Side-chain changes in a nanobody against an Actinomycetes PIN domain-containing protein

Target, a PIN domain-containing protein from Actinomycetes: MLLDTHALLWLATDDDRLGPRSRARIAEAPRVHYSAVSISEIVIKHMLGRIDLPGGDRFPEVFAQMGLVELPFTSRHANALREEPELARRDPFDRFVLAQSFADGMPLLSADRALLELGRTWVHDARA

Starting nanobody binder, numbered sequentially along the chain: QVQLVESGGGLVQPGGSLRLSCAASGRDFSYLAMNWVRQPPGKGLEWVSGISPKGKFPTYADSVEGRFTIIRDNDKKMVYLQMTSLKTEDTAVYYCAKGLRFLVLRGGGYEGQGTQVTVSS

Backbone model:
Amino acid sequence: MLLDTHALLWLATDDDRLGPRSRARIAEAPRVHYSAVSISEIVIKHMLGRIDLPGGDRFPEVFAQMGLVELPFTSRHANALREEPELARRDPFDRFVLAQSFADGMPLLSADRALLELGRTWVHDARA
Amino acid sequence: QVQLVESGGGLVQPGGSLRLSCAASGRDFSYLAMNWVRQPPGKGLEWVSGISPKGKFPTYADSVEGRFTIIRDNDKKMVYLQMTSLKTEDTAVYYCAKGLRFLVLRGGGYEGQGTQVTVSS
């Protein structure tokens, strides 16, 4: 299972926007990943003054300490962007995470409405 | 580097109560999910209860739901397991463990020696 950036942050901060079905999916999954792309997004938001780094000086290592597994972003993941041409003008971070989930055959837990509206069976609502 | 020390076990009769404590040290405690697991005599590890990093979302195994309560205090770096209506089947060594449930079920996140709970007439 792969988390998008919002689901990752909501898990780390006990945010109730991460819904009870999503918390159950995470608790029962054999492996839960976060994307290296989400690390980039969090760093950028932090540099813009929008958020604090989860774990402070332990960022990004705190996610591994939580038991999450990093998913590197590879050229195979990047090439998988071609599978969703209707997203070409959307924010890149969400598109990159969707491409990783498709390329690796992972369920994706996402809060992004545009991704959810694609109706992909492997993309689940993080708020549910 | 979170270190864990369990305490509060003992001998109790069926229907009795105990409160287990887990003392944690280290800087990252408030970012870690915490769990109680147990090892009954001659059996493997069994997950008992978990609690989210800030304490908002406790979870329980079916066998203990309604009888056990997990609580955490991040200021004191403590996790507790309040056990009530104890049964002989609850006899085990109890460990606290850090991380997500799937890590704990694979034997990860343990650092303490555990605390023995014995439920016997």

All structures and binding outcomes were computed, and none was tested experimentally.

1. The predicted verdict on S to G at position 30 with L to Y at position 103 was improved binding. In CDR3, the binder's Y103 lay against target G67, which L103 had only grazed, while position 30 made no stable contact either way. A flat ring may suit the exposed backbone of a glycine, although neither change was isolated. This variant became the reference.

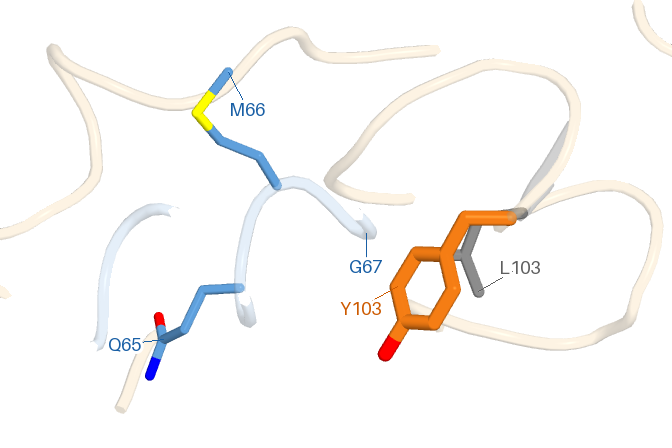
L to Y at position 103, with the old side chain gray, the new one orange, and target Q65, M66 and G67 blue. Only one of the repeated predictions is pictured each time, with dashes for its possible hydrogen bonds; some don't hold up in repeat predictions, and the text doesn't count them.

2. R to N at position 27 gave essentially no change in predicted binding. This CDR1 position lost its salt bridge to target D57 and formed nothing lasting instead, suggesting that the charge pair contributed little. The reference kept R27.

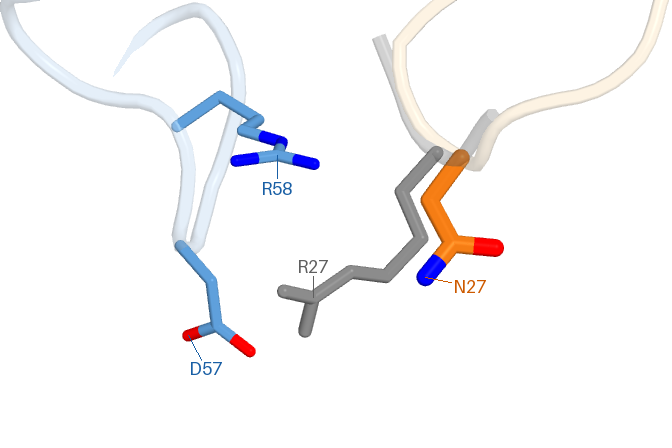
R to N at position 27, beside target D57 and R58.

3. The computed consequence of R to H at position 27 with S to K at position 52 was greatly weakened binding. The binder's R27 had paired with target D57, and S52 in CDR2 had hydrogen-bonded to target D14. Lysine may have been too long for that space, but the variant could not be placed reliably, leaving the cause uncertain. Both changes were dropped.

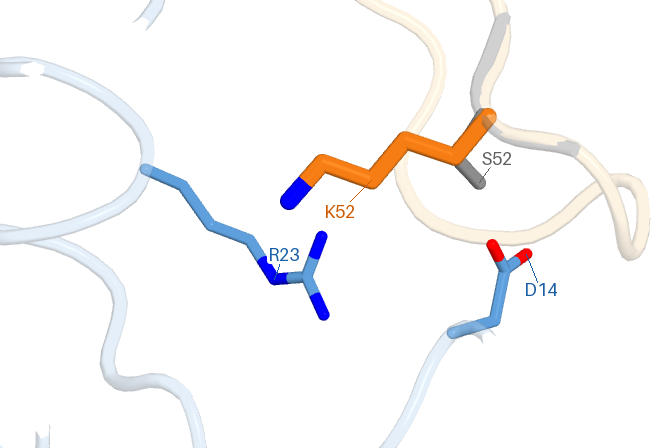
S to K at position 52 near target D14 and R23, with the variant superimposed on the earlier design's pose.

4. R to L at position 101 amounted to a predicted downgrade in binding. The CDR3 arginine had brushed target A27 and E28, whereas leucine brushed only A27. Binder L100 also lost contact with target I26, which may have outweighed the separation of like charges on binder R106 and target R31. The reference was retained.

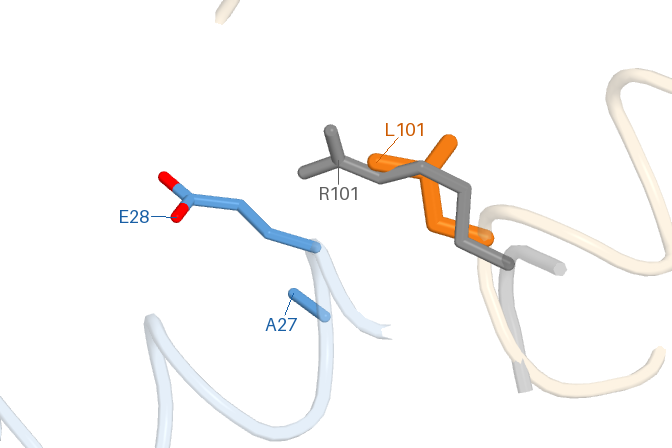
R to L at position 101, beside target A27 and E28.

5. In the modeled complex, G to L at position 99 reduced affinity. Like glycine, leucine only skimmed the target, but neighboring L100 lost its backbone hydrogen bond to target M66 and its packing with target L68. Binder L32 also left M66. The added bulk probably displaced CDR3, a cost that a new hydrogen bond from binder Y31 to target G55 did not offset. G99 stayed.

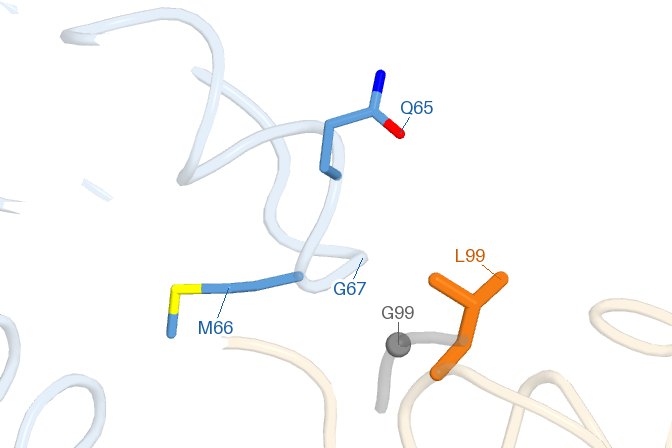
G to L at position 99, beside target Q65, M66 and G67.

6. For F to Y at position 102, the computed verdict was improved binding. The ring still rested on target P30, R31 and V32, and the added hydroxyl hydrogen-bonded to the backbone of target V32 and G67. Satisfying these polar groups without sacrificing packing plausibly explained the gain. Binder D28 also settled against target V62 and Q65. This variant became the reference.

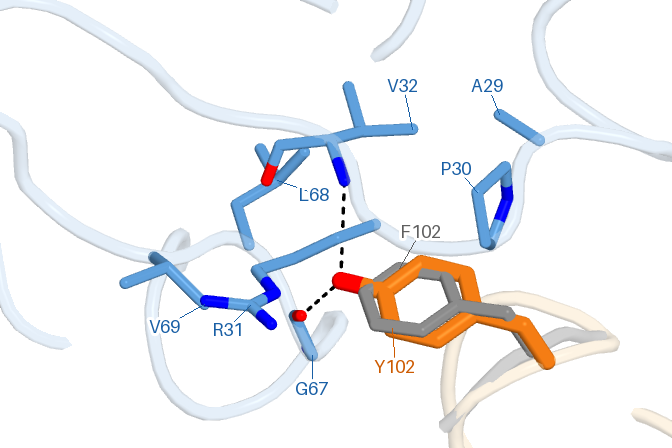
F to Y at position 102, among target P30, R31, V32 and G67.

7. F to L at position 57 made a worse predicted binder. The CDR2 ring had spanned target D14, D16 and R23, but leucine reached only R23. Although binder P53 gained contact with target D14, the backbones of binder G55 and K56 stopped hydrogen-bonding to it, suggesting that the ring had braced the loop. The change was discarded.

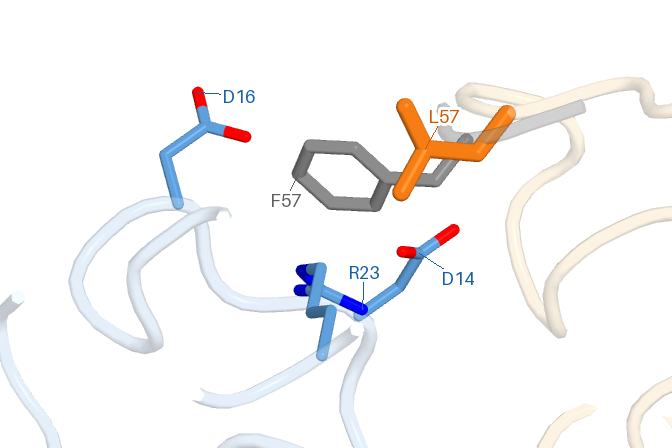
F to L at position 57, beside target D14, D16 and R23.

8. Combining F to L at position 57 with Y to W at position 102 resulted in greatly weakened predicted binding. No dependable arrangement of the complex emerged. The leucine had already been unfavorable alone, and tryptophan, larger and lacking the hydroxyl that had bonded to target V32 and G67, may have compounded the loss. The reference stood.

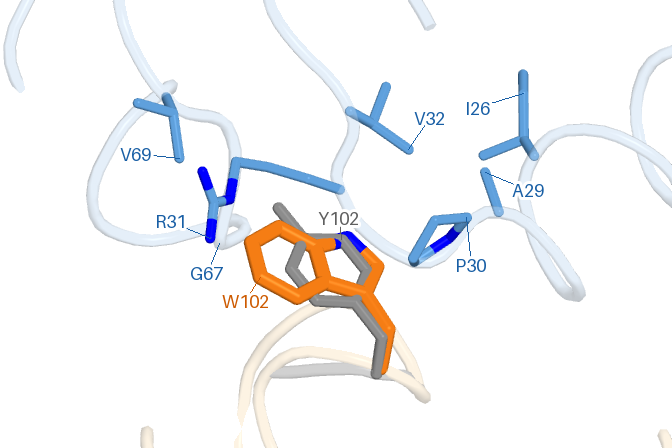
Y to W at position 102, near target P30, R31, V32 and G67.

9. D to T at position 28 with Y to E at position 102 represented a predicted upgrade to binding. In CDR1, T28 preserved the hydrogen bond to target Q65 and the packing with V62 and Q65, and also lay against target R58. Binder E102 gave up the tyrosine's contacts for target E28 and A29. Threonine's methyl group may have improved the fit, but the contacts offered no clear advantage for glutamate near another acid, and neither change was isolated. Both entered the reference.

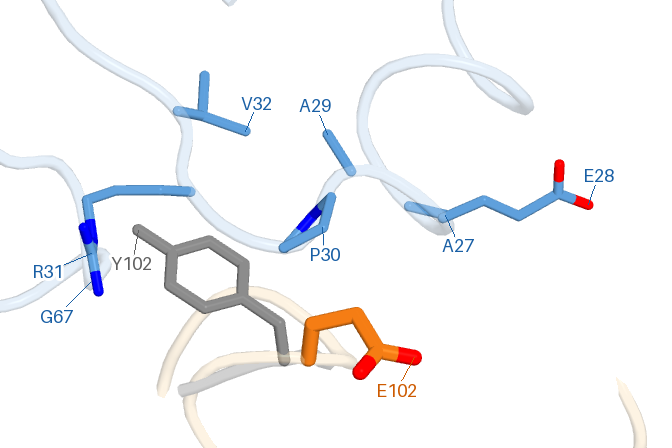
Y to E at position 102, beside target A27 through V32 and G67.

10. Within the complex, S to P at position 52 with L to I at position 100 was predicted to reduce affinity. Proline touched target D14 but lacked serine's hydrogen bond, and binder G55 and K56 lost their backbone bonds to D14 too. Binder I100 kept the backbone bond with target M66 and contact with V32, but no longer reached target I26 or L68. Either the disturbed CDR2 network or isoleucine's different branching could have been responsible. Neither change was kept.

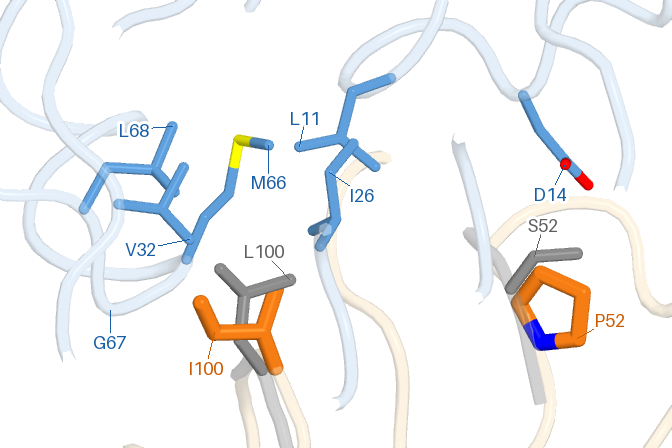
L to I at position 100 and S to P at position 52, with target D14, I26, V32, M66 and L68.

11. The modeled verdict on P to R at position 53 was much worse binding. Proline had rested on target A12, while arginine hydrogen-bonded to its backbone and contacted T13 and D14. However, binder T28, Y31 and K54 lost packing with target V62, P54 and T13, respectively. Proline's rigidity may have mattered more than the new local contacts, and it remained in the reference.

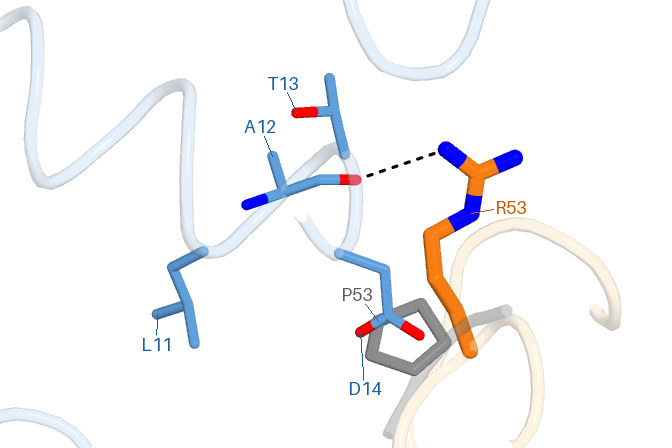
P to R at position 53, beside target L11 through D14.

12. L to H at position 32 with E to I at position 102 produced a far worse predicted binder. In CDR1, histidine gained a hydrogen bond to the backbone of target Q65 but lost leucine's contact with M66. Binder position 102 shifted from target E28 and A29 to P30, and binder T28 stopped packing against Q65. Losing a nonpolar partner for methionine was one possible cause. Both changes were set aside.

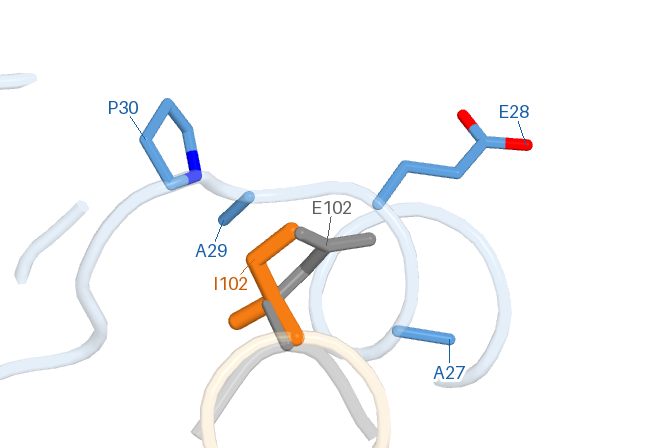
E to I at position 102, beside target A27 through P30.

13. The expected consequence of E to Y at position 102 with R to E at position 106 was weakened binding. Tyrosine recovered its earlier packing and bonds to target V32 and G67. In the framework, E106 lost arginine's hydrogen bond to the backbone of target P30 and scarcely met R31. Glutamate's inability to donate that bond may have mattered, but the effects were not separated. The reference was unchanged.

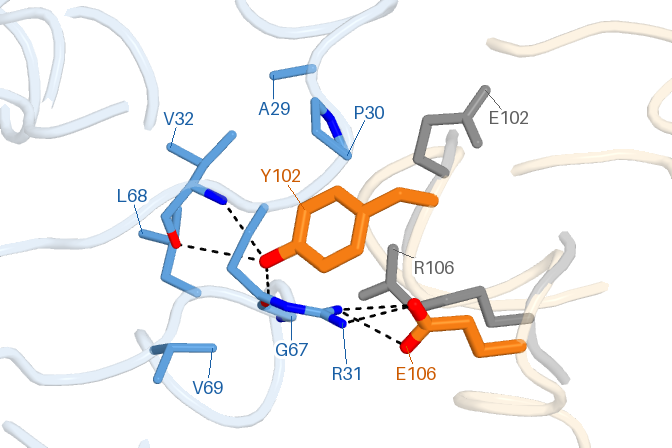
E to Y at position 102 and R to E at position 106, with target P30, R31, V32 and G67.

14. L to F at position 100 with E to F at position 102 was a large downgrade in computed binding. Binder F100 retained the backbone bond but exchanged target I26, V32 and L68 for L11 and M66. Binder F102 moved from target E28 and A29 onto V32, G67 and L68. The rings may have fitted poorly around the patch that leucine had filled. Neither was carried forward.

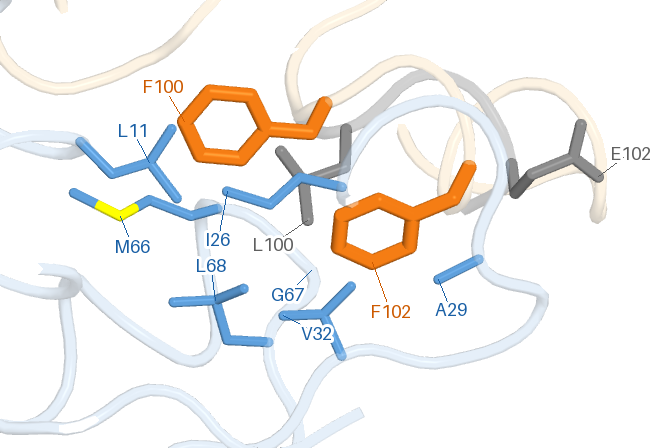
E to F at position 102 and L to F at position 100, with target L11, I26, V32, M66 and L68.

15. For the bound nanobody, F to Y at position 57 was roughly neutral in predicted affinity. Tyrosine covered target D14, D16 and R23 as phenylalanine had, and binder E102 gained contact with target P30. Given the earlier loss with leucine, the aromatic ring appeared to be the useful feature. The reference kept F57.

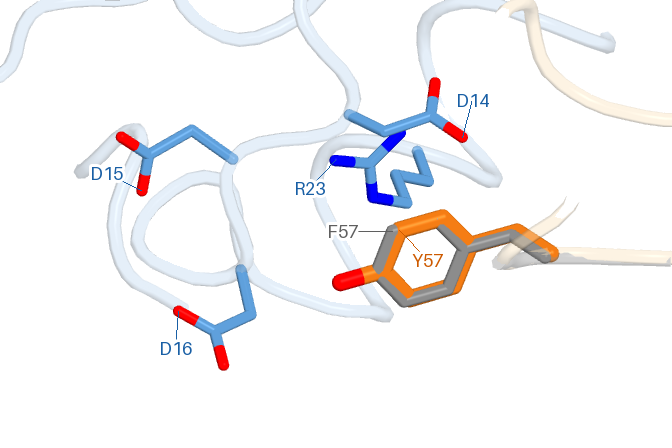
F to Y at position 57, beside target D14, D16 and R23.

16. For Y to S at position 31 with K to F at position 54, the predicted verdict was much worse binding. Binder F54 reproduced lysine's contacts with target T13 and D14. Serine, however, could not replace the CDR1 tyrosine's packing against target P54, G55 and V62, and binder T28 lost packing with target V62 and Q65. This pointed to the missing ring without proving it responsible. Both changes were rejected.

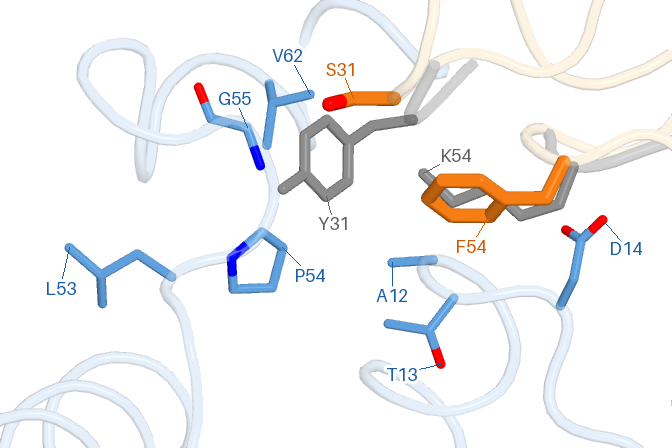
Y to S at position 31 and K to F at position 54, with target T13, D14, P54, G55 and V62.

The best design was variant 9, which carried T28, G30, E102 and Y103. Its interface was modeled with confidence, and it was predicted to bind far better than the starting nanobody.

Final sequence: QVQLVESGGGLVQPGGSLRLSCAASGRTFGYLAMNWVRQPPGKGLEWVSGISPKGKFPTYADSVEGRFTIIRDNDKKMVYLQMTSLKTEDTAVYYCAKGLREYVLRGGGYEGQGTQVTVSS

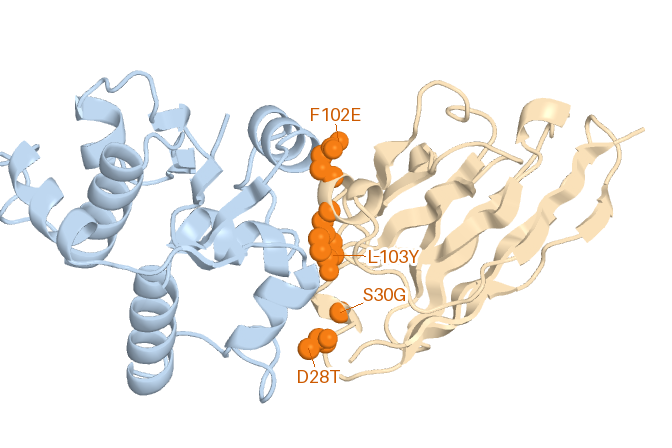
The final complex, with the target pale blue, the binder pale orange, and side chains differing from the start as orange spheres.

Overall, the predictions favored a binder engaging this target through all three loops. In CDR2, they favored a small hydrogen-bond donor at position 52, proline at 53 and an aromatic ring at 57, apparently holding the backbone around target D14. In CDR1, T28, aromatic Y31 and nonpolar L32 covered the region around target V62, Q65 and M66, whereas the salt bridge from binder R27 was dispensable. In CDR3, they favored G99 and R101 flanking L100, which bonded to the backbone of target M66 and filled the patch formed by target I26, V32 and L68. Binder position 102 did better with tyrosine than phenylalanine and accepted glutamate alongside T28, while Y103 and R106 met target G67 and P30.

The predictions argued against leucine at binder positions 57, 99 or 101 and arginine at 53. Less directly, because the evidence came from paired changes, they discouraged replacing S52, L100 or R106, shrinking Y31, or making L32 polar.